# Reshaping a nanobody against a NIPSNAP domain

The target is a NIPSNAP domain-containing protein from Actinomycetota.

Target sequence: MATVQLRRYELVPDELDAFVAWFPRIVPVREKYGFRVLFAYLDREQNQFVWAVAHDGDFEAALEVYNASPERAAVFADQPKRVAEMHLSYVEPLVG

Starting nanobody: EVQLVESGGGLVQAGGSLRLSCVASGITISNEIMAWYRQPPGNERDWVATIYRSATSYADSVKGRFTVSRDNAKNTLYLQMNSLEPEDTATYYCWDFLRRIWGQGTLVTVSS

Predicted structure:
């Protein structure tokens, strides 16, 4: 059974395109550490980026390893703050 | 059917320049997240550069030397590579993020 985390980011004004140009760098690192990216949506009207990741095993243990990984550190190096608020929750898929 | 076709690779002396091209068909790339990756001989693919609209991002190893750009009228992605070093030797691939589609690659060999 997969654990799914929904991630909703309110972005710093005028940073949306730069965030999107950066985002593909993190996807393969997530996948390397056992996460699947289920979807990623850009809400230009609300200036939000909304995405979800899933993991079939111990999500929190995998997240700890991923957060401490050198690959993640490299992706975030020299990146300015682009996320103003982050809303994370574990969610239950109903459709799809 | 979506296809990405790279070209422009070849043999170049250290310090030289090359411009790689990636012609897209089956999609319009103007609003796509497009990237360049490279695979050195015997190694994994490494990210090089990404472009989305006018925003660009670069690997530290190529900042200041490589420029990613696109010509929307020609539906073509470019990578201008200057001040080439032997460590830049690799097969270069263009990549469409949304569709997870790679081109066939173009080989760049930088000799000292």
């Amino acid at each position: 059974m997969a654990t799914v985390q929904l991630r909703r980011y309110e972005l710093v004004p005028d940073e949306l395109d730069a965030f999107v140009a950066w985002f593909p760098r993190i996807v393969p690192v997530r996948e390397k550490y056992g996460f699947r990216v289920l979807f990623a949506y850009l809400d230009r009207e609300q200036n939000q980026f909304v995405w979800a990741v899933a993991h079939d095993g111990d999500f929190e243990a995998a997240l700890e390893v991923y957060n401490a990984s050198p690959e993640r550190a490299a992706v975030f190096a020299d990146q300015p703050k682009r996320v103003a608020e982050m809303h994370l929750s574990y969610v239950e898929p109903l459709v799809g | 059917e979506v296809q990405l076709v790279e070209s422009g690779g070849g043999l170049v002396q250290a310090g030289g320049s090359l411009r790689l091209s990636c012609v897209a068909s089956g999609i319009t790339i103007s609003n796509e997240i497009m990237a360049w990756y490279r695979q050195p001989p015997g190694n994994e693919r490494d990210w090089v550069a990404t472009i989305y609209r006018s925003a660009t991002s670069y690997a530290d190893s190529v900042k200041g030397r490589f420029t990613v750009s696109r010509d929307n009228a020609k539906n073509t992605l470019y990578l201008q590579m200057n001040s080439l070093e032997p460590e830049d030797t690799a097969t270069y691939y263009c990549w469409d993020f949304l569709r997870r589609i790679w081109g066939q690659g173009t080989l760049v060999t930088v000799s000292s």

Every structure and binding outcome here is a computational prediction, and none comes from an assay.

## CDR2 and CDR3 along the target helix

The first mutant, T50F+R53Q+R100Y (numbered sequentially along the chain), is predicted to be very detrimental to binding. Originally, T50 in the binder's CDR2 loop rests on target A21, R53 lies against target D17 and R44, and R100 in CDR3 forms a salt bridge with target E31. The mutant has no reliable pose. Phenylalanine may be too bulky at 50, but the three effects cannot be separated. The starting design remains the baseline, the best design so far and the one each new mutant is built on.

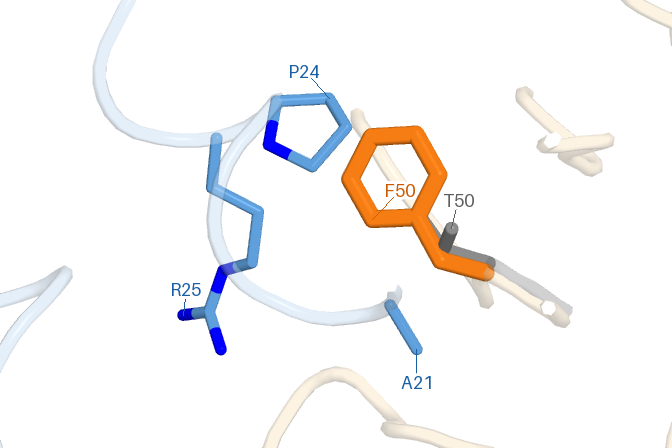
T50F near target A21, P24 and R25, with the old side chain gray, the new one orange and target residues blue. Here and below, any dashes link polar atoms that lie close in one sampled model; the text goes by what most predictions agree on, which may be fewer bonds.

Y52D+Y58F+F97M is judged far worse than the baseline in predicted binding and cannot be placed with confidence. Binder Y52 normally covers target D17, V20, A21 and L42 and hydrogen bonds to R44. Aspartate removes that ring and could repel D17. The mutant also gives up F97's ring against target F23, P24 and V27, while Y58 has no steady contact to lose.

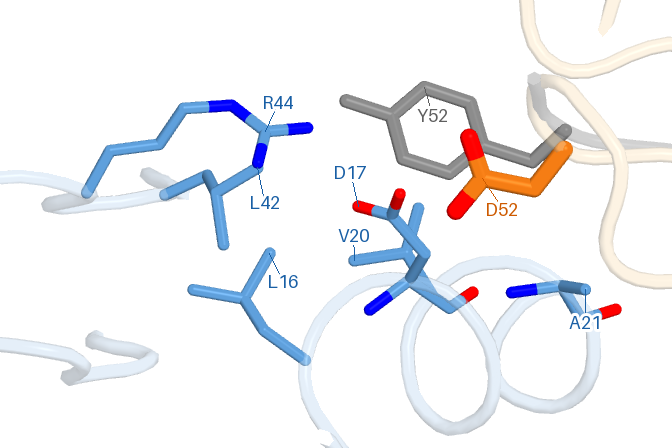
Y52D laid onto the baseline pose, near target D17, V20, A21, L42 and R44.

Modelling places W95F about level with the baseline, and it is not kept. The CDR3 tryptophan touches target P24, whereas the smaller phenylalanine makes no consistent contact. That particular touch seems to contribute little.

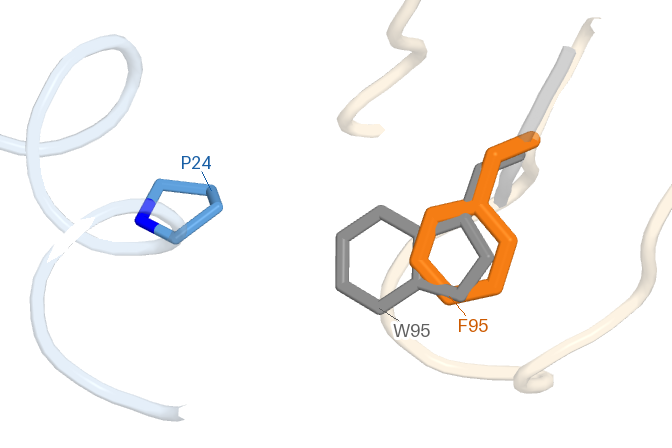
W95F beside target P24.

I33E+Y52L+A55S is predicted to harm binding severely, leaving no dependable pose. I33 in CDR1 ordinarily sits on target V20 and P24, and binder A55 meets target D17. A charge against that nonpolar patch is a plausible cost, as is losing Y52's ring and hydroxyl.

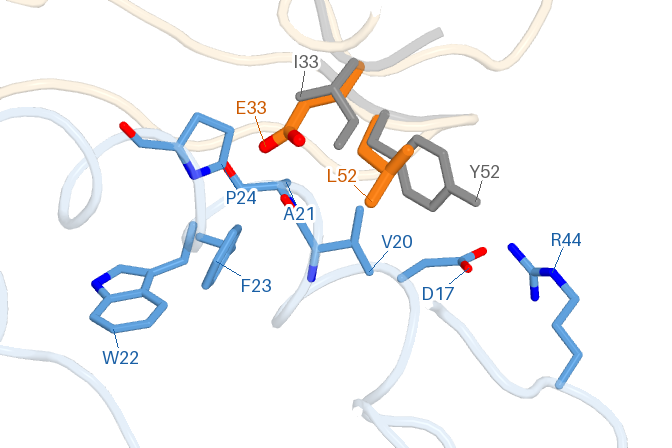
Y52L and I33E laid onto the baseline pose, near target D17, V20, P24 and R44.

T50Y+Y52R+R100Y comes out far worse in computed binding, and its placement is uncertain. It puts a large ring where threonine meets target A21, brings a positive charge toward target R44 and removes the salt bridge to target E31. Any of these could contribute.

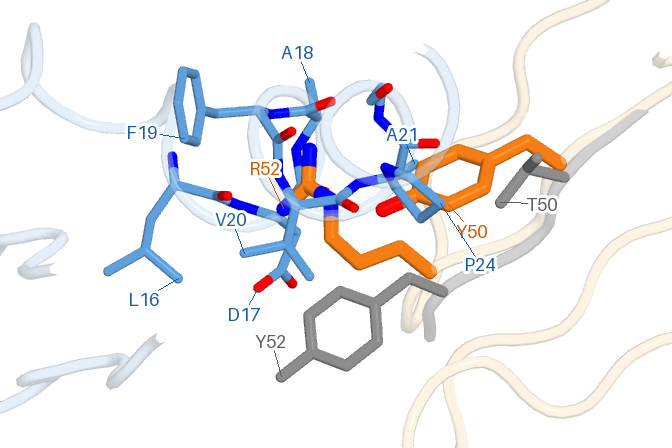
Y52R and T50Y laid onto the baseline pose, near target D17, V20, A21 and P24.

The prediction puts A55G+S57D+W95F far below the baseline, with no settled pose. Glycine removes the methyl group facing target D17 and may loosen CDR2, while aspartate replaces a serine that only grazes target A21 and R25. W95F is neutral alone, so suspicion falls on the other mutations or on the combination.

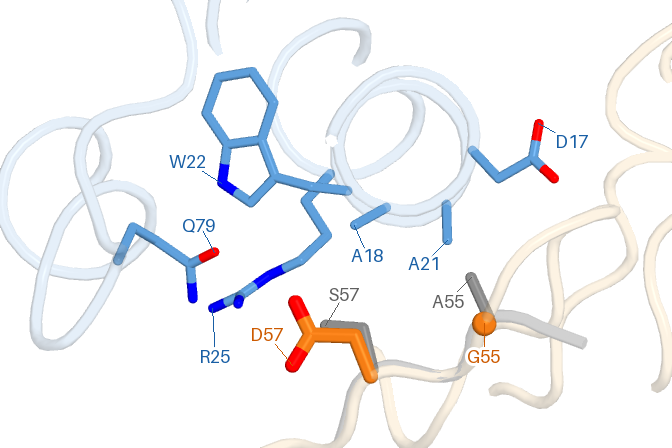
S57D and A55G laid onto the baseline pose, near target D17, A21 and R25.

## Around target D17 and R44

Applied to this binder, I33M+R53H+Y58W is predicted to benefit binding, and it becomes the baseline. M33 keeps the contacts with target V20 and P24, and W58 just brushes target R25. H53 stays against target D17 and hydrogen bonds to target R44, where arginine had put two positive charges close together. A mostly neutral histidine plausibly eases that repulsion, though its effect is not isolated.

The surroundings shift too. Binder W47 gains contact with target P24 and S57 with target A21, while binder D60 leaves the like-charged target D78 for a salt bridge with target R25. Binder F97 loses touch with target F23 and V27.

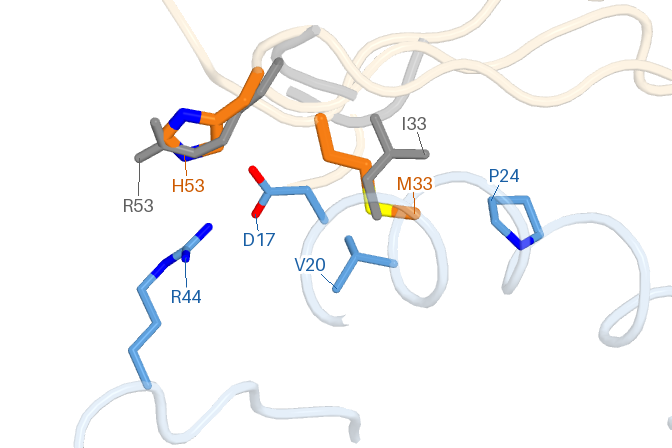
R53H and I33M with target D17, V20, P24 and R44.

Against this new baseline, Y52R+A55Y+S57V is judged far worse in predicted binding. No convincing pose emerges. Arginine again replaces the tyrosine next to target R44, a ring at 55 may crowd target D17, and valine removes the serine hydroxyl near target A21 and W22.

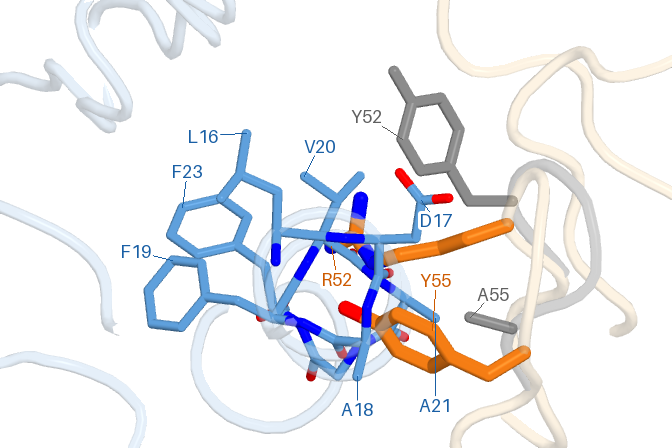
Y52R and A55Y laid onto the baseline pose, near target D17, A18, V20 and A21.

Modelling ranks M33N+H53R+W58Y below the baseline. The short, polar N33 hardly reaches target V20 and loses P24, a contact binder T50 also drops. R53 forms a salt bridge with target D17 but returns a positive charge to the side of target R44. Y58 skims target R25 much as tryptophan does. The new salt bridge apparently cannot offset the poorer packing and renewed repulsion.

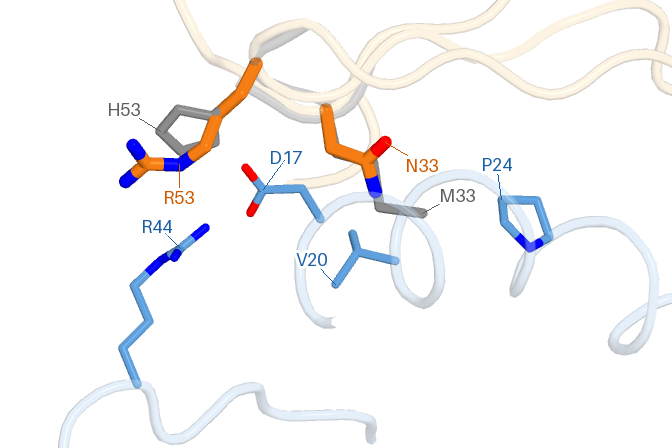
H53R and M33N with target D17, V20, P24 and R44.

T50A+Y52S+S57G is expected to weaken binding greatly, and it yields no trustworthy pose. All three side chains shrink, and all three originally touch target A21. CDR2 probably loses too much of the surface it presents to the helix, along with Y52's hydrogen bond to target R44.

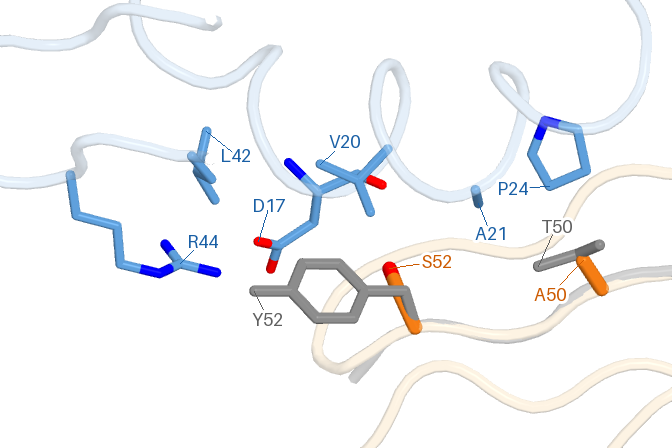
Y52S and T50A laid onto the baseline pose, near target V20, A21, P24 and R44.

## The edge at target R25

S57D+W58Y+F97Y is judged better in predicted binding, and all three mutations enter the baseline. D57 trades serine's contacts with target A21 and W22 for a salt bridge to target R25. Y58 makes a backbone hydrogen bond with the same arginine, and Y97 stays on target P24. Meanwhile, binder D60 loses its bridge to R25, and binder W47 and T50 lose contact with P24.

The new pairing with R25 is an appealing explanation, although no mutation can be credited alone. Both S57D and W58Y also appear in earlier losing mutants, so a poor combination need not rule out its parts.

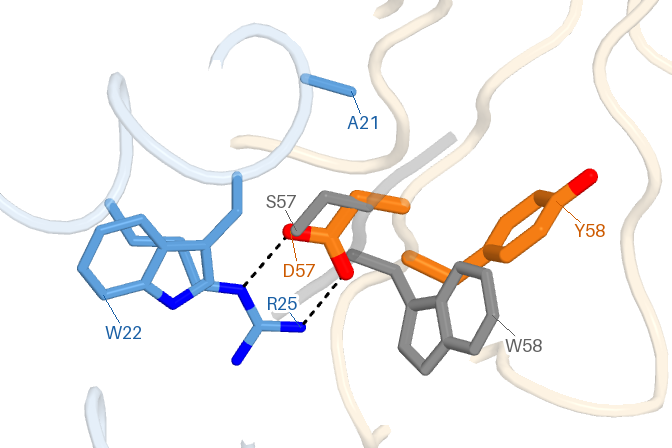
S57D and W58Y with target A21, W22 and R25.

## The surface around target V20, A21 and P24

The calculation places M33A+Y52S+Y97N far below the baseline, without a clear pose. Three large side chains that together cover target V20, A21, P24 and L42 become smaller, and two of the replacements are polar. Much of the nonpolar packing is probably lost.

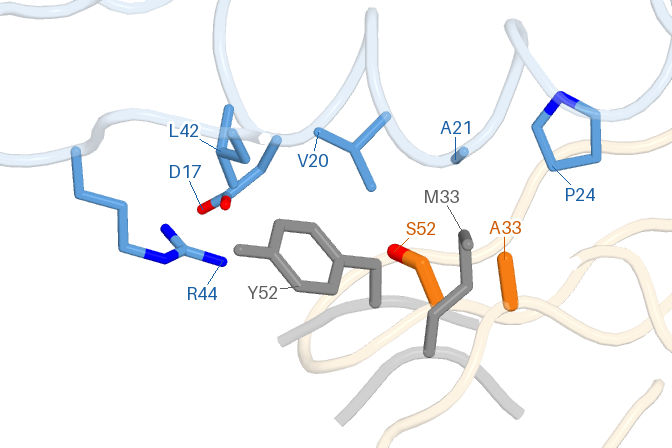
Y52S and M33A with target V20, A21, P24, L42 and R44.

T50L alone is predicted to be highly detrimental to binding. Threonine fits against target A21, but with leucine the binder can no longer be placed reliably. Extra hydrophobicity is evidently not enough here. The site may be too tight for a longer side chain, or may depend on threonine's hydroxyl or branched shape.

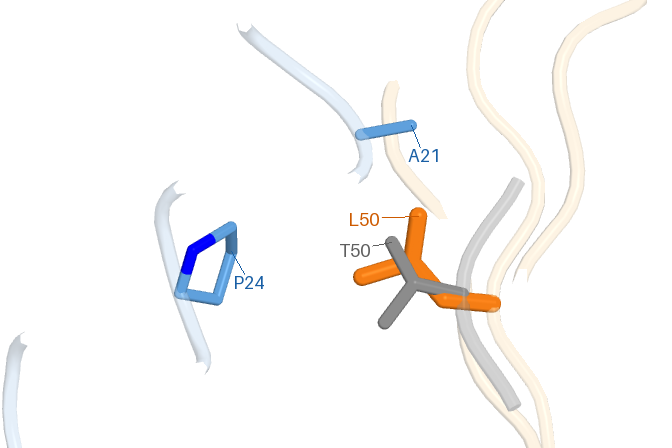
T50L beside target A21 and P24.

Y52N+D57Y+Y58V fares far worse than the baseline in modelled binding, and its pose is unresolved. Asparagine is unlikely to match Y52's reach from target D17 to L42, and tyrosine at 57 cannot form the salt bridge to target R25. The effect at 58 is harder to read, since its hydrogen bond involves backbone.

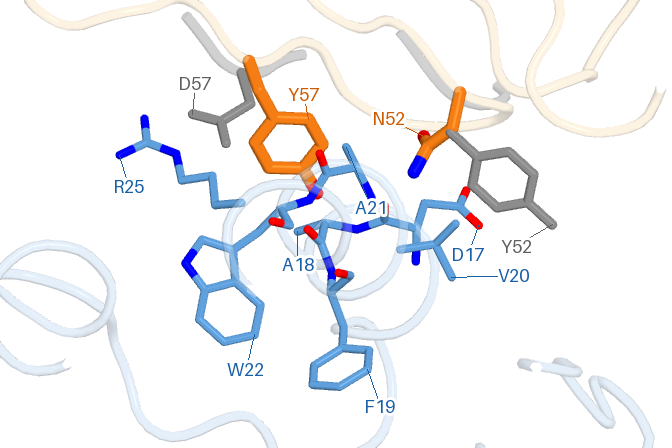
Y52N and D57Y laid onto the baseline pose, near target D17, V20, A21 and R25.

Y52K+D57L+Y97M lands far below the baseline in the prediction, again with no firm placement. Lysine brings a positive charge toward target R44, leucine removes the acid paired with target R25, and methionine replaces the ring on target P24. How the cost divides among them is unknown.

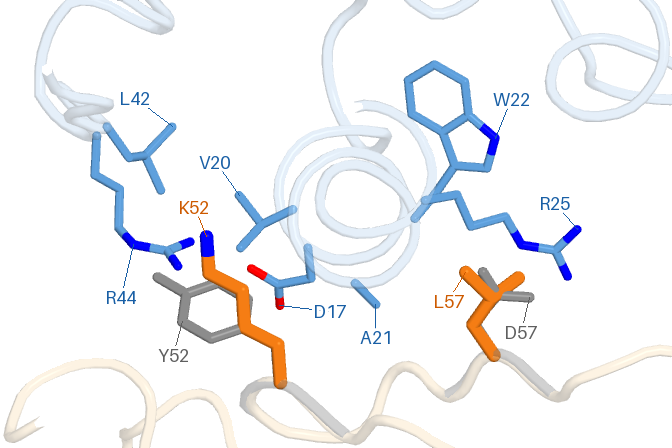
Y52K and D57L laid onto the baseline pose, near target D17, A21, R25 and R44.

M33Y+H53Y+A55T is predicted to damage binding badly. Even with Y52 intact, no credible pose appears. Each side chain grows, at 33 against target V20 and P24 and at 53 and 55 against target D17, so crowding is a reasonable guess.

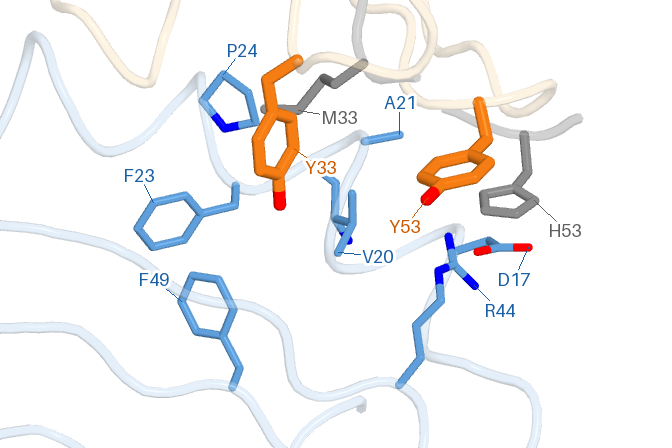
M33Y and H53Y with target D17, V20, P24 and R44.

Y52R on its own is judged far worse in predicted binding and leaves the pose undetermined. This isolates a mutation previously seen only in combinations. Arginine is long and can hydrogen bond, but it probably cannot reproduce the ring's fit over target V20, A21 and L42, and it may repel target R44.

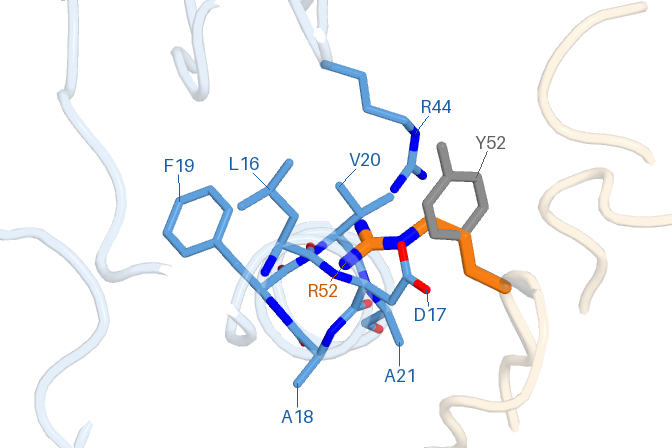
Y52R laid onto the baseline pose, near target D17, V20, A21 and R44.

Modelling puts T50R+Y52G+A55I far below the baseline, with no reliable arrangement of the complex. Glycine removes the whole Y52 side chain, while larger residues arrive beside target A21 and D17. The likely result is a gap with crowding on either side.

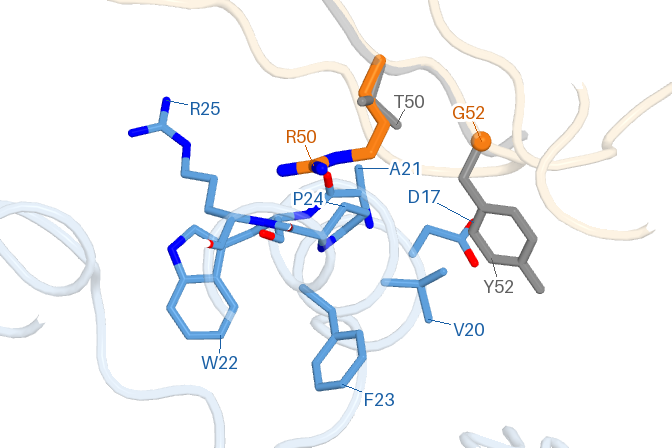
Y52G and T50R laid onto the baseline pose, near target D17, V20, A21 and P24.

M33L is predicted to benefit binding and is carried forward. Leucine touches target V20 and P24 just as methionine does, so the contacts alone do not explain the gain. Its less flexible side chain may fit more snugly or give up less freedom on binding.

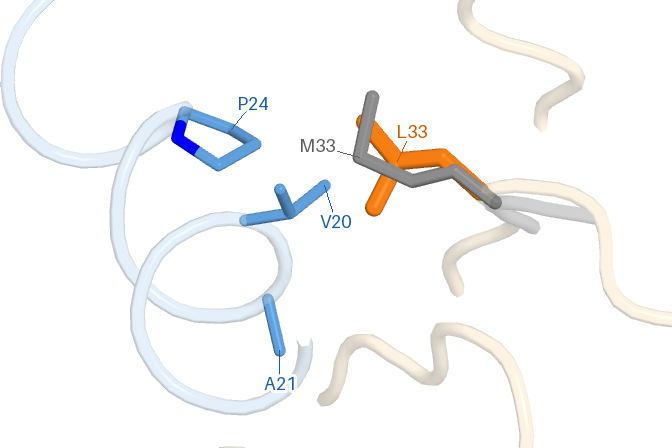
M33L beside target V20, A21 and P24.

## What the target wants

The best design overall is the starting nanobody with I33L+R53H+S57D+F97Y, position 58 having returned to tyrosine. Its predicted binding is far better than the start's, and its interface is modelled with confidence.

Final nanobody: EVQLVESGGGLVQAGGSLRLSCVASGITISNELMAWYRQPPGNERDWVATIYHSATDYADSVKGRFTVSRDNAKNTLYLQMNSLEPEDTATYYCWDYLRRIWGQGTLVTVSS

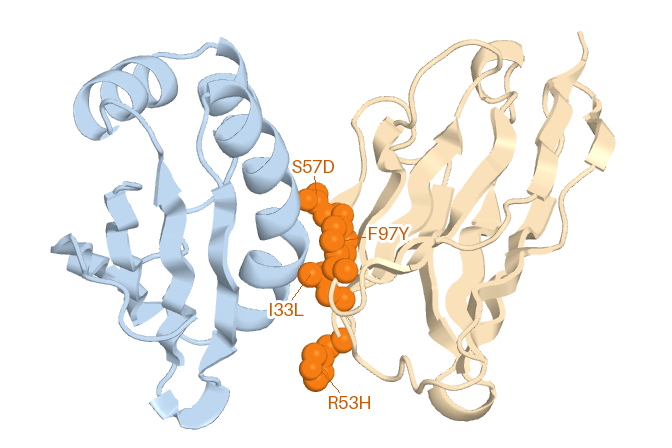
The final complex, with the target pale blue, the binder pale orange and side chains that differ from the start as orange spheres.

The predictions favor an interface centered on binder Y52, whose ring covers target D17, V20, A21 and L42, with a hydrogen bond to R44. Every mutant replacing it does far worse, though only arginine is tested alone. Beside it, they favor keeping the compact T50 on target A21 and, on less direct evidence, A55 on target D17.

Target V20 and P24 appear to suit a medium-sized nonpolar residue at binder position 33, with leucine preferred to methionine. The better designs also keep an aromatic ring at 97 against P24.

For the target's arginines, the evidence comes from combined mutations. It favors a mostly neutral hydrogen-bonding partner such as H53 beside R44, and the acidic D57 beside R25, supported by binder W47 and Y58. Binder K63 also lies near R25, a possible repulsion that remains untested.

The predictions argue against replacing Y52 or adding bulk at 50 and, more tentatively, against polar residues at 33 or positive charge next to target R44.